The nanobody covered a surface of the target, a DUF402 domain-containing protein from a Chloroflexota bacterium, made mostly of strands and their adjoining loops, with aromatic, aliphatic and charged side chains.

Target sequence: MHVAAPRSILFRSVFRGRVIYATPAWLLEEAADHVVIGLVAGSETAQLADGRSVQLERLANGTERLEPTPWHTTHCVWLMPFDVAYAIGHFWNAATGEFLGHYVNLQAPLRRTTLGFDAMDHVLDIVVDADGRWHWKDEDELAEAVRLGIFSADEAIAIRAEGERVVAQLDDLLPTGWETWWPDPTWPTLRLPADWRHVDR

Starting nanobody, numbered sequentially along the chain: EVQLVESGGGLVQTGGSLRLSCTASGSISKFYVMGWYRQVPGTQYELVAGITRDGTTAYEDSVKGRFTISRDNAKNTLYLQMNSLKPEDTGMYYCAGAIFAIRWDSWGQGTQVTVSS

Here is the predicted structure of the unmutated complex.
Amino acid sequence: MHVAAPRSILFRSVFRGRVIYATPAWLLEEAADHVVIGLVAGSETAQLADGRSVQLERLANGTERLEPTPWHTTHCVWLMPFDVAYAIGHFWNAATGEFLGHYVNLQAPLRRTTLGFDAMDHVLDIVVDADGRWHWKDEDELAEAVRLGIFSADEAIAIRAEGERVVAQLDDLLPTGWETWWPDPTWPTLRLPADWRHVDR
Amino acid sequence: EVQLVESGGGLVQTGGSLRLSCTASGSISKFYVMGWYRQVPGTQYELVAGITRDGTTAYEDSVKGRFTISRDNAKNTLYLQMNSLKPEDTGMYYCAGAIFAIRWDSWGQGTQVTVSS
Repeated sequence: MHVAAPRSILFRSVFRGRVIYATPAWLLEEAADHVVIGLVAGSETAQLADGRSVQLERLANGTERLEPTPWHTTHCVWLMPFDVAYAIGHFWNAATGEFLGHYVNLQAPLRRTTLGFDAMDHVLDIVVDADGRWHWKDEDELAEAVRLGIFSADEAIAIRAEGERVVAQLDDLLPTGWETWWPDPTWPTLRLPADWRHVDR
Repeated sequence: EVQLVESGGGLVQTGGSLRLSCTASGSISKFYVMGWYRQVPGTQYELVAGITRDGTTAYEDSVKGRFTISRDNAKNTLYLQMNSLKPEDTGMYYCAGAIFAIRWDSWGQGTQVTVSS
């Protein structure tokens, strides 16, 4: 027995009116205070193609190279509350079903758009391994973002402070309620919609 | 950031073989997933093959049975053995690695593969 596909939406990171990341996703739940989206391996995404430090240089100069790239090896579910500056991701190996860990994406608070949701990525992240150990990701890149004028020093302090608040509450935040979710294999492969670069006013 | 550098590209006739290498400036064991992408300019990037830290592999349908991805954590090197090459395999081949599988954290500069008729 298979389940009918949910509504699809577009999740994006937008910097200064420019899309710097885009993924189609399944809208699994929409509540007053949060959404839950599912990202399925094989979906067509648009990502910065360069390594992280080159990405930041290009963002500062407005020369970012953003290309559709069709794949990653995981399925994931993101729980995204509306009034906070983070999202909680739960990851599985798409081939085996193995739980891989959690990812806390620090980001601007989620904004609803006509295609789905936008949130500017804040560079700094928290990675939690399957055994429950956590560590910062991209600390040096946050400092570089300040040097390049992507964020102000005050913004970087606020981003770090939000990450520290999340770390203090990790055990309460990490359970998403979607730990048994798995995409139905009969659902269509998601592609970027034609107007995925268009940013609402 | 770990730097990735591809090598082993070149010109080869249809039916020939090439072995691509991707050498890292640091330990590749930190990457949960590594992969090879290819692009013909003006087209979308195509994931050719991926491999997880535990050795699980995945291949684009058009290369299954012809290409083999492998990683050698001790040598900090990712490989792509390409056999029975076809003109449609022509493109720029990129090595990529992700510490945790949201987005690629490292992406090489690419090596050109050209397969003549």

The structures and the direction of every binding change came from computation, and none was checked by experiment. Each variant was built on and compared with the best design so far, called the current lead. Swapped residues belong to the binder, and the partners they touch belong to the target.

## Variant 1: V33L

Val33 in CDR1 rested against target Thr73. The swap to leucine was predicted to be tolerated, and the starting design remained the current lead. Leu33 lay against Trp71 instead, apparently trading one contact for another of similar value.

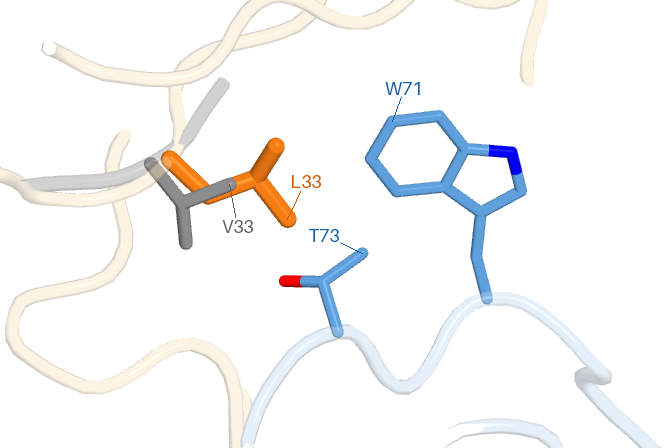
V33L beside target Trp71 and Thr73, with the old side chain gray, the new one orange and target residues blue. Each close-up shows one of several predicted models, with close polar atoms joined by dashes; the text follows the consensus of the predictions, so the two can differ.

## Variant 2: Y32H and F100D

Tyr32 in CDR1 hydrogen-bonded to target Asn93 and touched Leu100, while Phe100 in CDR3 sat among Phe91, Leu100, Gly101, His102, Tyr103 and Val127. Predicted binding was reduced, and the pair was discarded. The complex could not be modelled confidently. A carboxylate probably suited that largely hydrophobic pocket poorly, although the histidine may also have contributed.

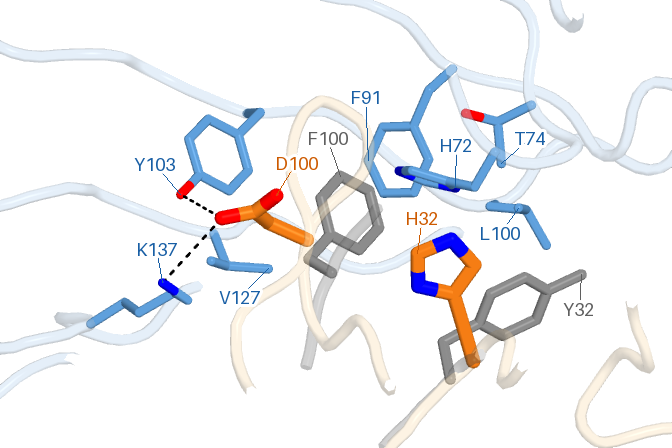
Y32H and F100D with target Phe91, Leu100, Tyr103 and Val127.

## Variant 3: F100Y

This swap added a hydroxyl to Phe100, the ring in the pocket lined by target Phe91 and Val127. Predicted binding was essentially unchanged, so the current lead stayed. Tyr100 kept most of the packing and hydrogen-bonded to Thr74 and the backbones of Leu100 and Val128. The cost of removing water from the hydroxyl may have offset those bonds.

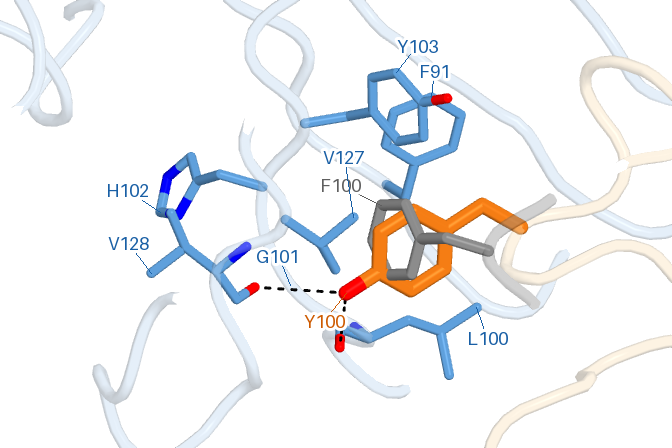
F100Y among target Phe91, Leu100, Val127 and Val128.

## Variant 4: T52L

Thr52 in CDR2 only grazed target Thr73. With leucine there, the modelled interaction got stronger, and this variant became the current lead. Leu52 packed against Thr73, suggesting that the longer nonpolar side chain closed a gap.

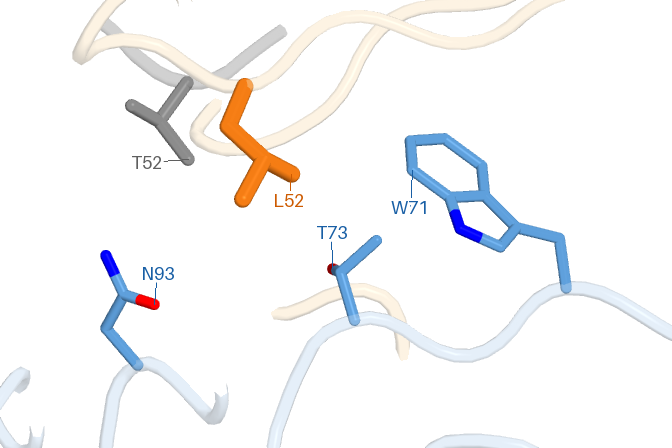
T52L near target Trp71, Thr73 and Asn93.

## Variant 5: G50W

Gly50 in CDR2 had no lasting contact with the target. Tryptophan was predicted to be tolerated but was not retained. Its ring reached target His72 and Thr73, so there seemed to be room, though the added contact brought no clear benefit.

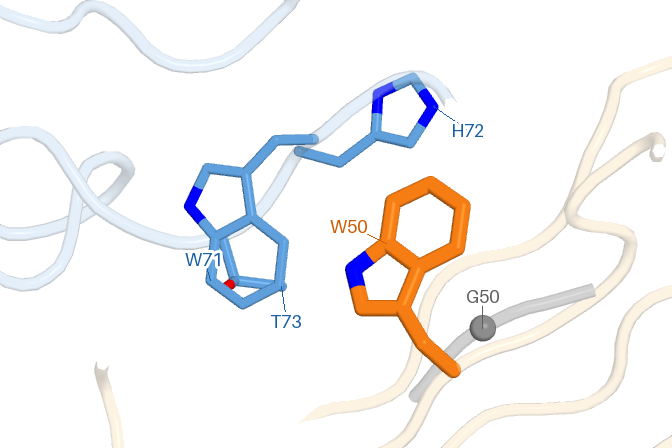
G50W next to target Trp71, His72 and Thr73.

## Variant 6: L52T and I102T

Leu52 touched target Thr73, and Ile102 in CDR3 lay against Trp78, Phe91 and Tyr103. The double threonine variant was inferior by the score and was dropped. Thr52 still met Thr73, while Thr102 left the aromatic cluster, touched Leu39 and hydrogen-bonded to Tyr21 and, through its backbone, Gln47. Undoing the favorable T52L swap could account for the loss, leaving the effect of Thr102 uncertain.

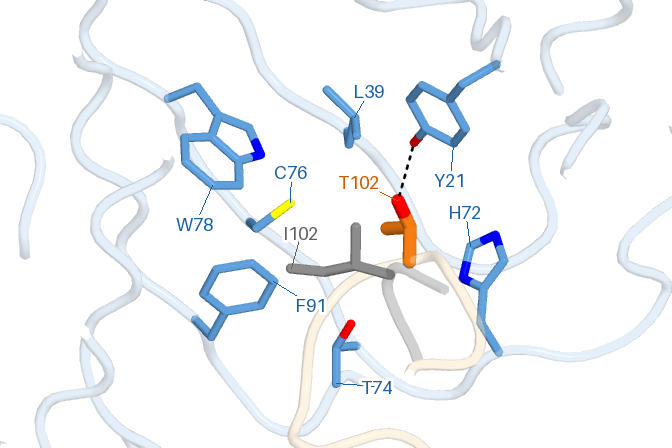
I102T with target Tyr21, Leu39, Trp78 and Phe91.

## Variant 7: F100I and R103Y

Phe100 occupied its pocket, and Arg103 in CDR3 formed a salt bridge with target Asp121 while lying near the like-charged Arg52. Together the swaps left predicted binding about the same, and neither was kept. Ile100 touched only Phe91 and Tyr103, and binder Tyr103 leaned on target Tyr21. That packing and relief from repulsion may have balanced the lost contacts.

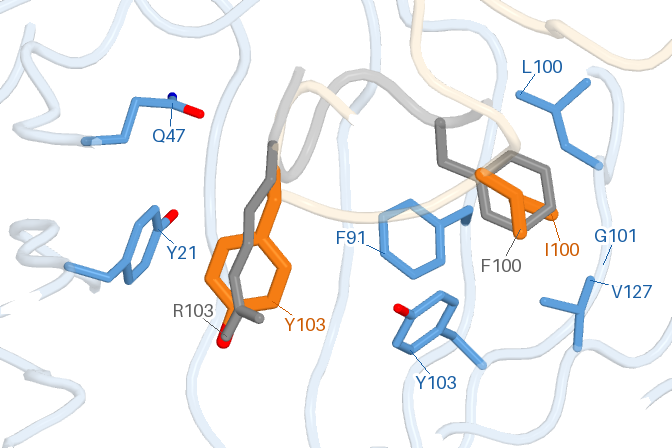
F100I and R103Y with target Tyr21, Phe91 and Tyr103.

## Variant 8: A101S and I102S

Ala101 in CDR3 brushed target Thr73, and Ile102 contacted Trp78, Phe91 and Tyr103. The two serines were predicted to be advantageous and entered the current lead. Ser101 met Tyr103, while Ser102 touched Trp71 and hydrogen-bonded to Tyr21 and, by its backbone, Gln47. Small polar residues may have seated the loop better, but their separate contributions were unresolved here.

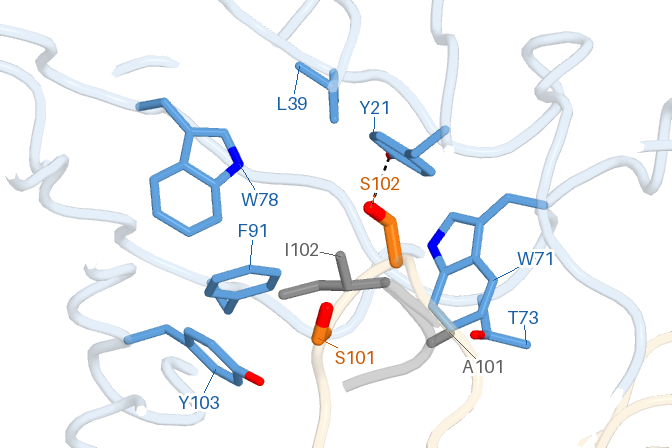
A101S and I102S with target Tyr21, Trp71 and Tyr103.

## Variant 9: A58E and F100Y

Ala58 in CDR2 had no steady partner in the current lead, and Phe100 still lay between target Phe91 and Val127. The modelled interaction was about as strong as before, and the pair was set aside. Glu58 made only glancing contact with His72 and Thr73. Tyr100 hydrogen-bonded to Thr74 and the backbones of His102 and Val128, again without evident gain.

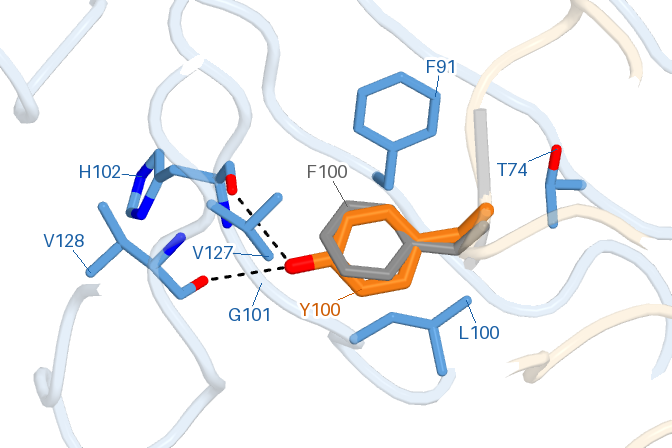
F100Y with target Thr74, Phe91, His102 and Val128.

## Variant 10: A58E, F100Y and W104V

The same two swaps were combined with one at Trp104 in CDR3, which touched target Gln47 and Trp71 and bonded to Gln47 through its backbone. This variant was superior by the score, and all three swaps were carried forward. Val104 preserved the tryptophan's contacts, Glu58 settled against His72, and binder Ala98 reached target Trp71. Comparison with variant 9 pointed to W104V as the deciding swap in this combination, perhaps because less bulk let the loop sit closer.

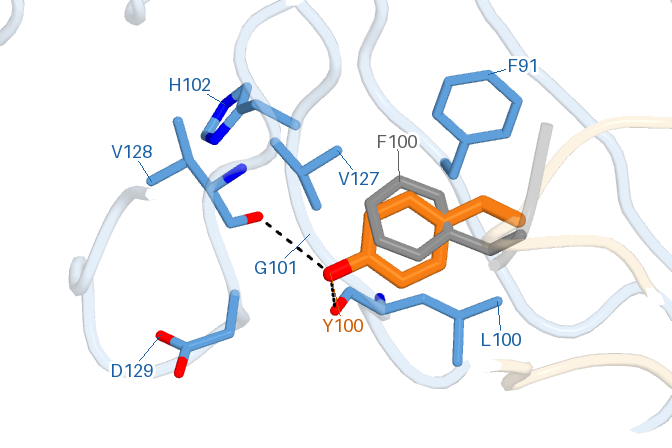
F100Y with target Phe91, Leu100, Val127 and Val128.

## Variant 11: S101F

Ser101 lay against target Phe91. Phenylalanine was predicted to impair binding and was rejected. Although its ring touched both Phe91 and Tyr103, it may have crowded the loop or removed a useful polar group.

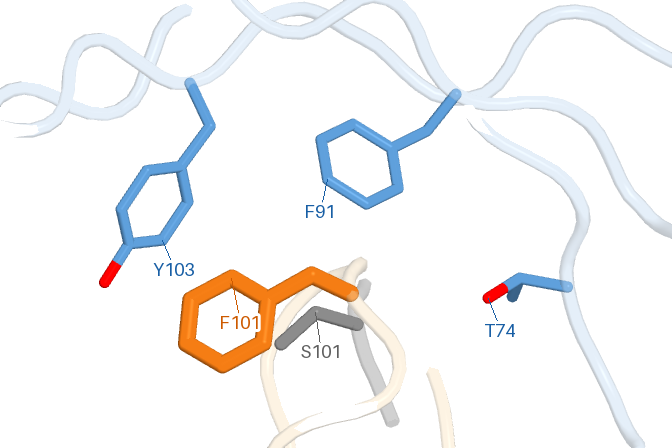
S101F beside target Thr74, Phe91 and Tyr103.

## Variant 12: D54E and Y100Q

Asp54 in CDR2 hydrogen-bonded to target Asn93 near the like-charged Glu98, and Tyr100 filled the pocket, bonding to Thr74, Leu100 and Val128. Predicted binding was sharply reduced, so the current lead stood. Glu54 had the same partners as aspartate, whereas Gln100 gave up the tyrosine's contacts for Trp78 and Tyr103. The vacated pocket was therefore the likelier cause.

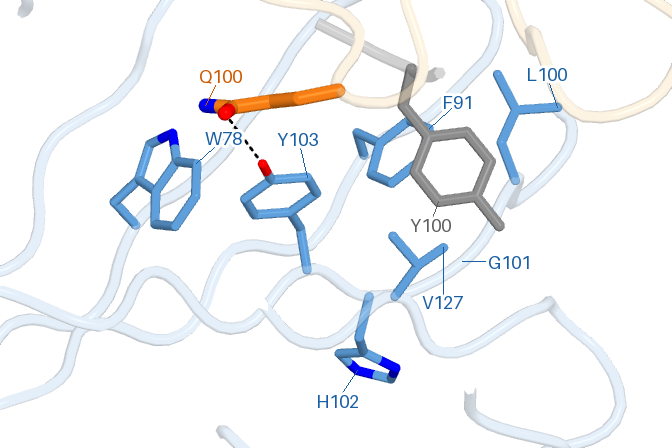
Y100Q with target Trp78, Phe91, Tyr103 and Val127.

## Variant 13: V33R and Y100W

Val33 touched target Trp71 and Thr73, and Tyr100 held the pocket beside Phe91 and Val127. These swaps were predicted to be severely damaging and were abandoned. No reliable binding arrangement emerged. Tryptophan may have overfilled the pocket, or arginine may have fitted poorly against Trp71.

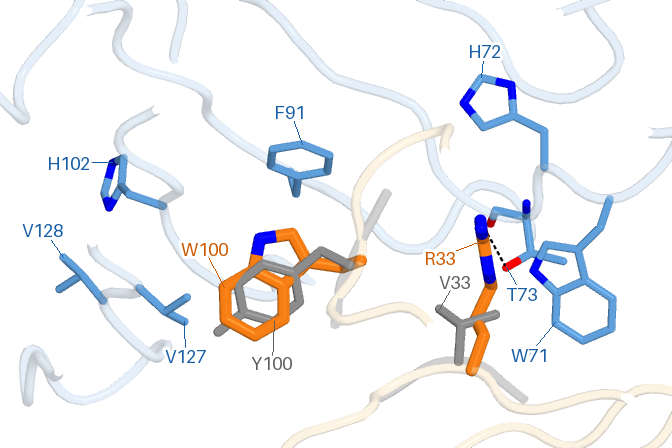
V33R and Y100W with target Trp71, Thr73, Phe91 and Val127.

## Variant 14: R103V and D105N

Arg103 touched target Tyr21 and formed a salt bridge with Asp121, while Asp105 in CDR3 formed one with Lys137. The modelled interaction got much weaker, and neither swap survived. Val103 scarcely reached Gln47, and Asn105 only skimmed Arg52. Losing both bridges without replacement packing probably mattered, since giving up Arg103 for tyrosine had been tolerated in variant 7.

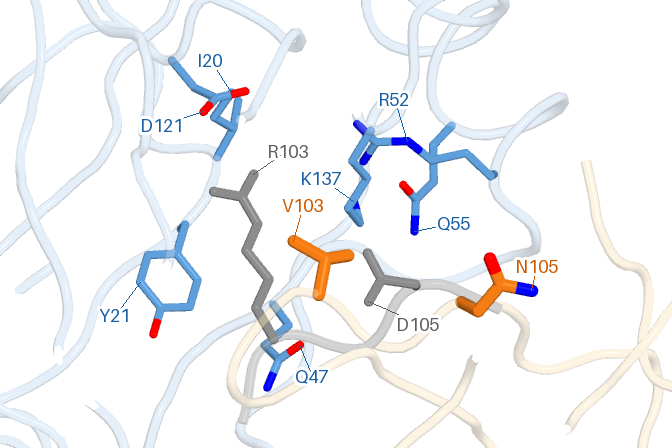
R103V and D105N with target Tyr21, Asp121 and Lys137.

## Variant 15: S101A

This swap removed the hydroxyl of Ser101, which sat against target Phe91. It was predicted to impair binding, and serine stayed. Ala101 still touched Phe91, so the contacts did not explain the loss, though the result hinted at a preference for polarity here.

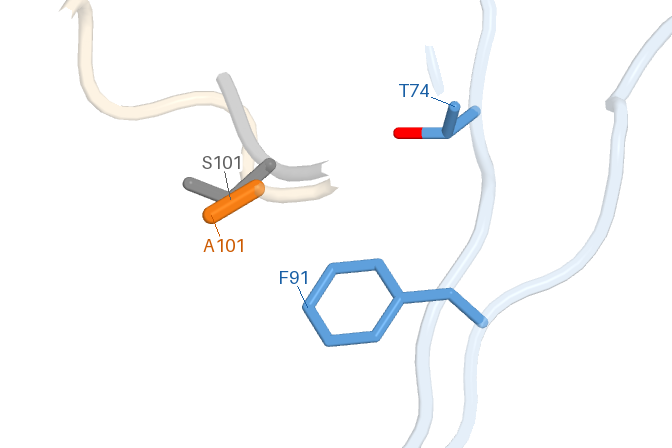
S101A near target Thr74 and Phe91.

## Variant 16: I99V

Ile99 in CDR3 rested on target Val127 and Lys137. Predicted binding was improved with valine, giving a new current lead. Val99 kept both partners and added Tyr103, and binder Tyr37 reached target Pro70 and His72, although a few contacts elsewhere lapsed. The shorter side chain may have permitted a closer fit.

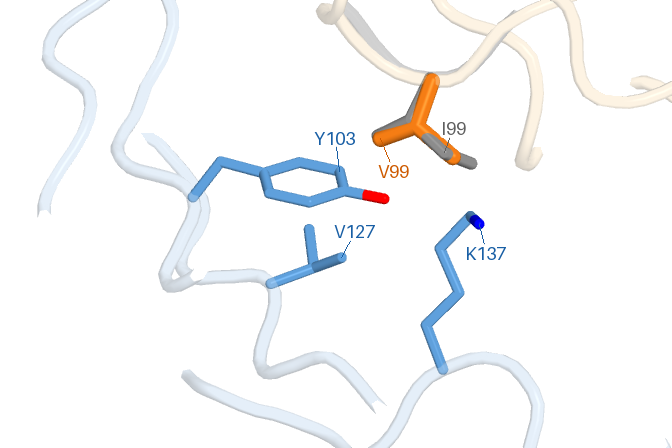
I99V with target Tyr103, Val127 and Lys137.

## Variant 17: Y32N and S101N

Tyr32 touched target Leu100, and Ser101 now lay against Tyr103. The two asparagines were predicted to improve binding and were adopted. Asn32 only grazed Leu100, and Asn101 barely met Trp71 and Thr74, but binder Tyr100 regained a hydrogen bond to the backbone of target Val128. The benefit may thus have been indirect and could not be assigned to either swap.

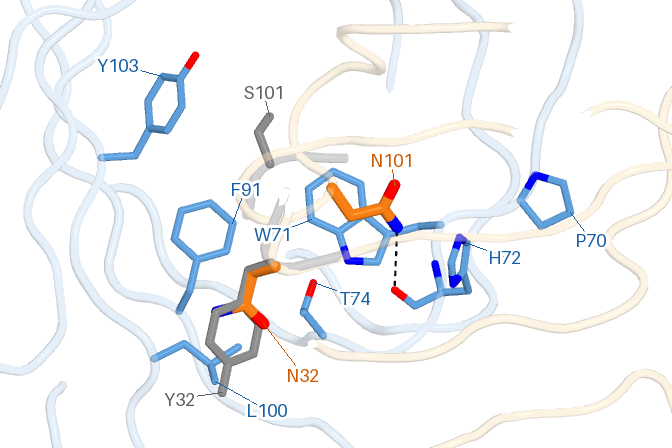
Y32N and S101N with target Trp71, Thr74, Leu100 and Tyr103.

## The final design and the target's preferences

Variant 17 was the best design overall, with a confidently modelled interface and predicted binding far better than at the start. It carried Y32N, T52L, A58E, I99V, F100Y, A101N, I102S and W104V.

Final sequence: EVQLVESGGGLVQTGGSLRLSCTASGSISKFNVMGWYRQVPGTQYELVAGILRDGTTEYEDSVKGRFTISRDNAKNTLYLQMNSLKPEDTGMYYCAGAVYNSRVDSWGQGTQVTVSS

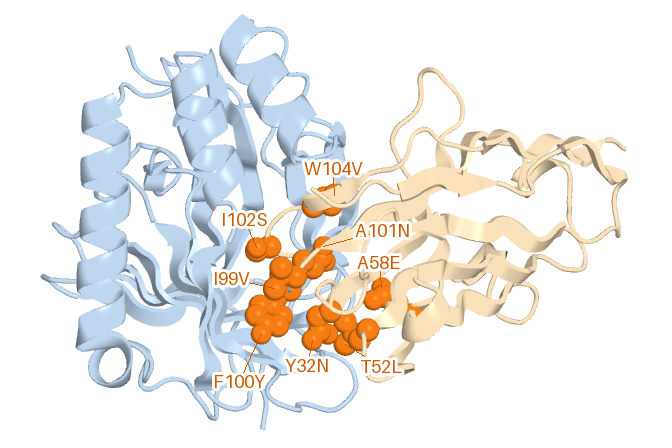
The final complex, with the target pale blue, the binder pale orange and side chains that differ from the start as orange spheres.

The predictions favored an interface centered on CDR3, with phenylalanine or tyrosine at binder position 100 in the pocket around target Phe91, Leu100 and Val127. Isoleucine was tolerated there alongside R103Y. Around that anchor they favored compact residues: valine at 99 and 104, a small polar side chain at 101, and serine at 102, which was introduced only in a pair. Binder Arg103 and Asp105 supplied salt bridges to target Asp121 and Lys137, and leucine was preferred to threonine at binder position 52, against target Thr73.

The predictions disfavored phenylalanine or alanine at binder position 101 and the removal of both salt bridges together. Aspartate, glutamine and tryptophan at 100 also appeared best avoided, although each was tested with a second swap. Extra bulk, whether at 33, 50 or 101, brought no predicted gain.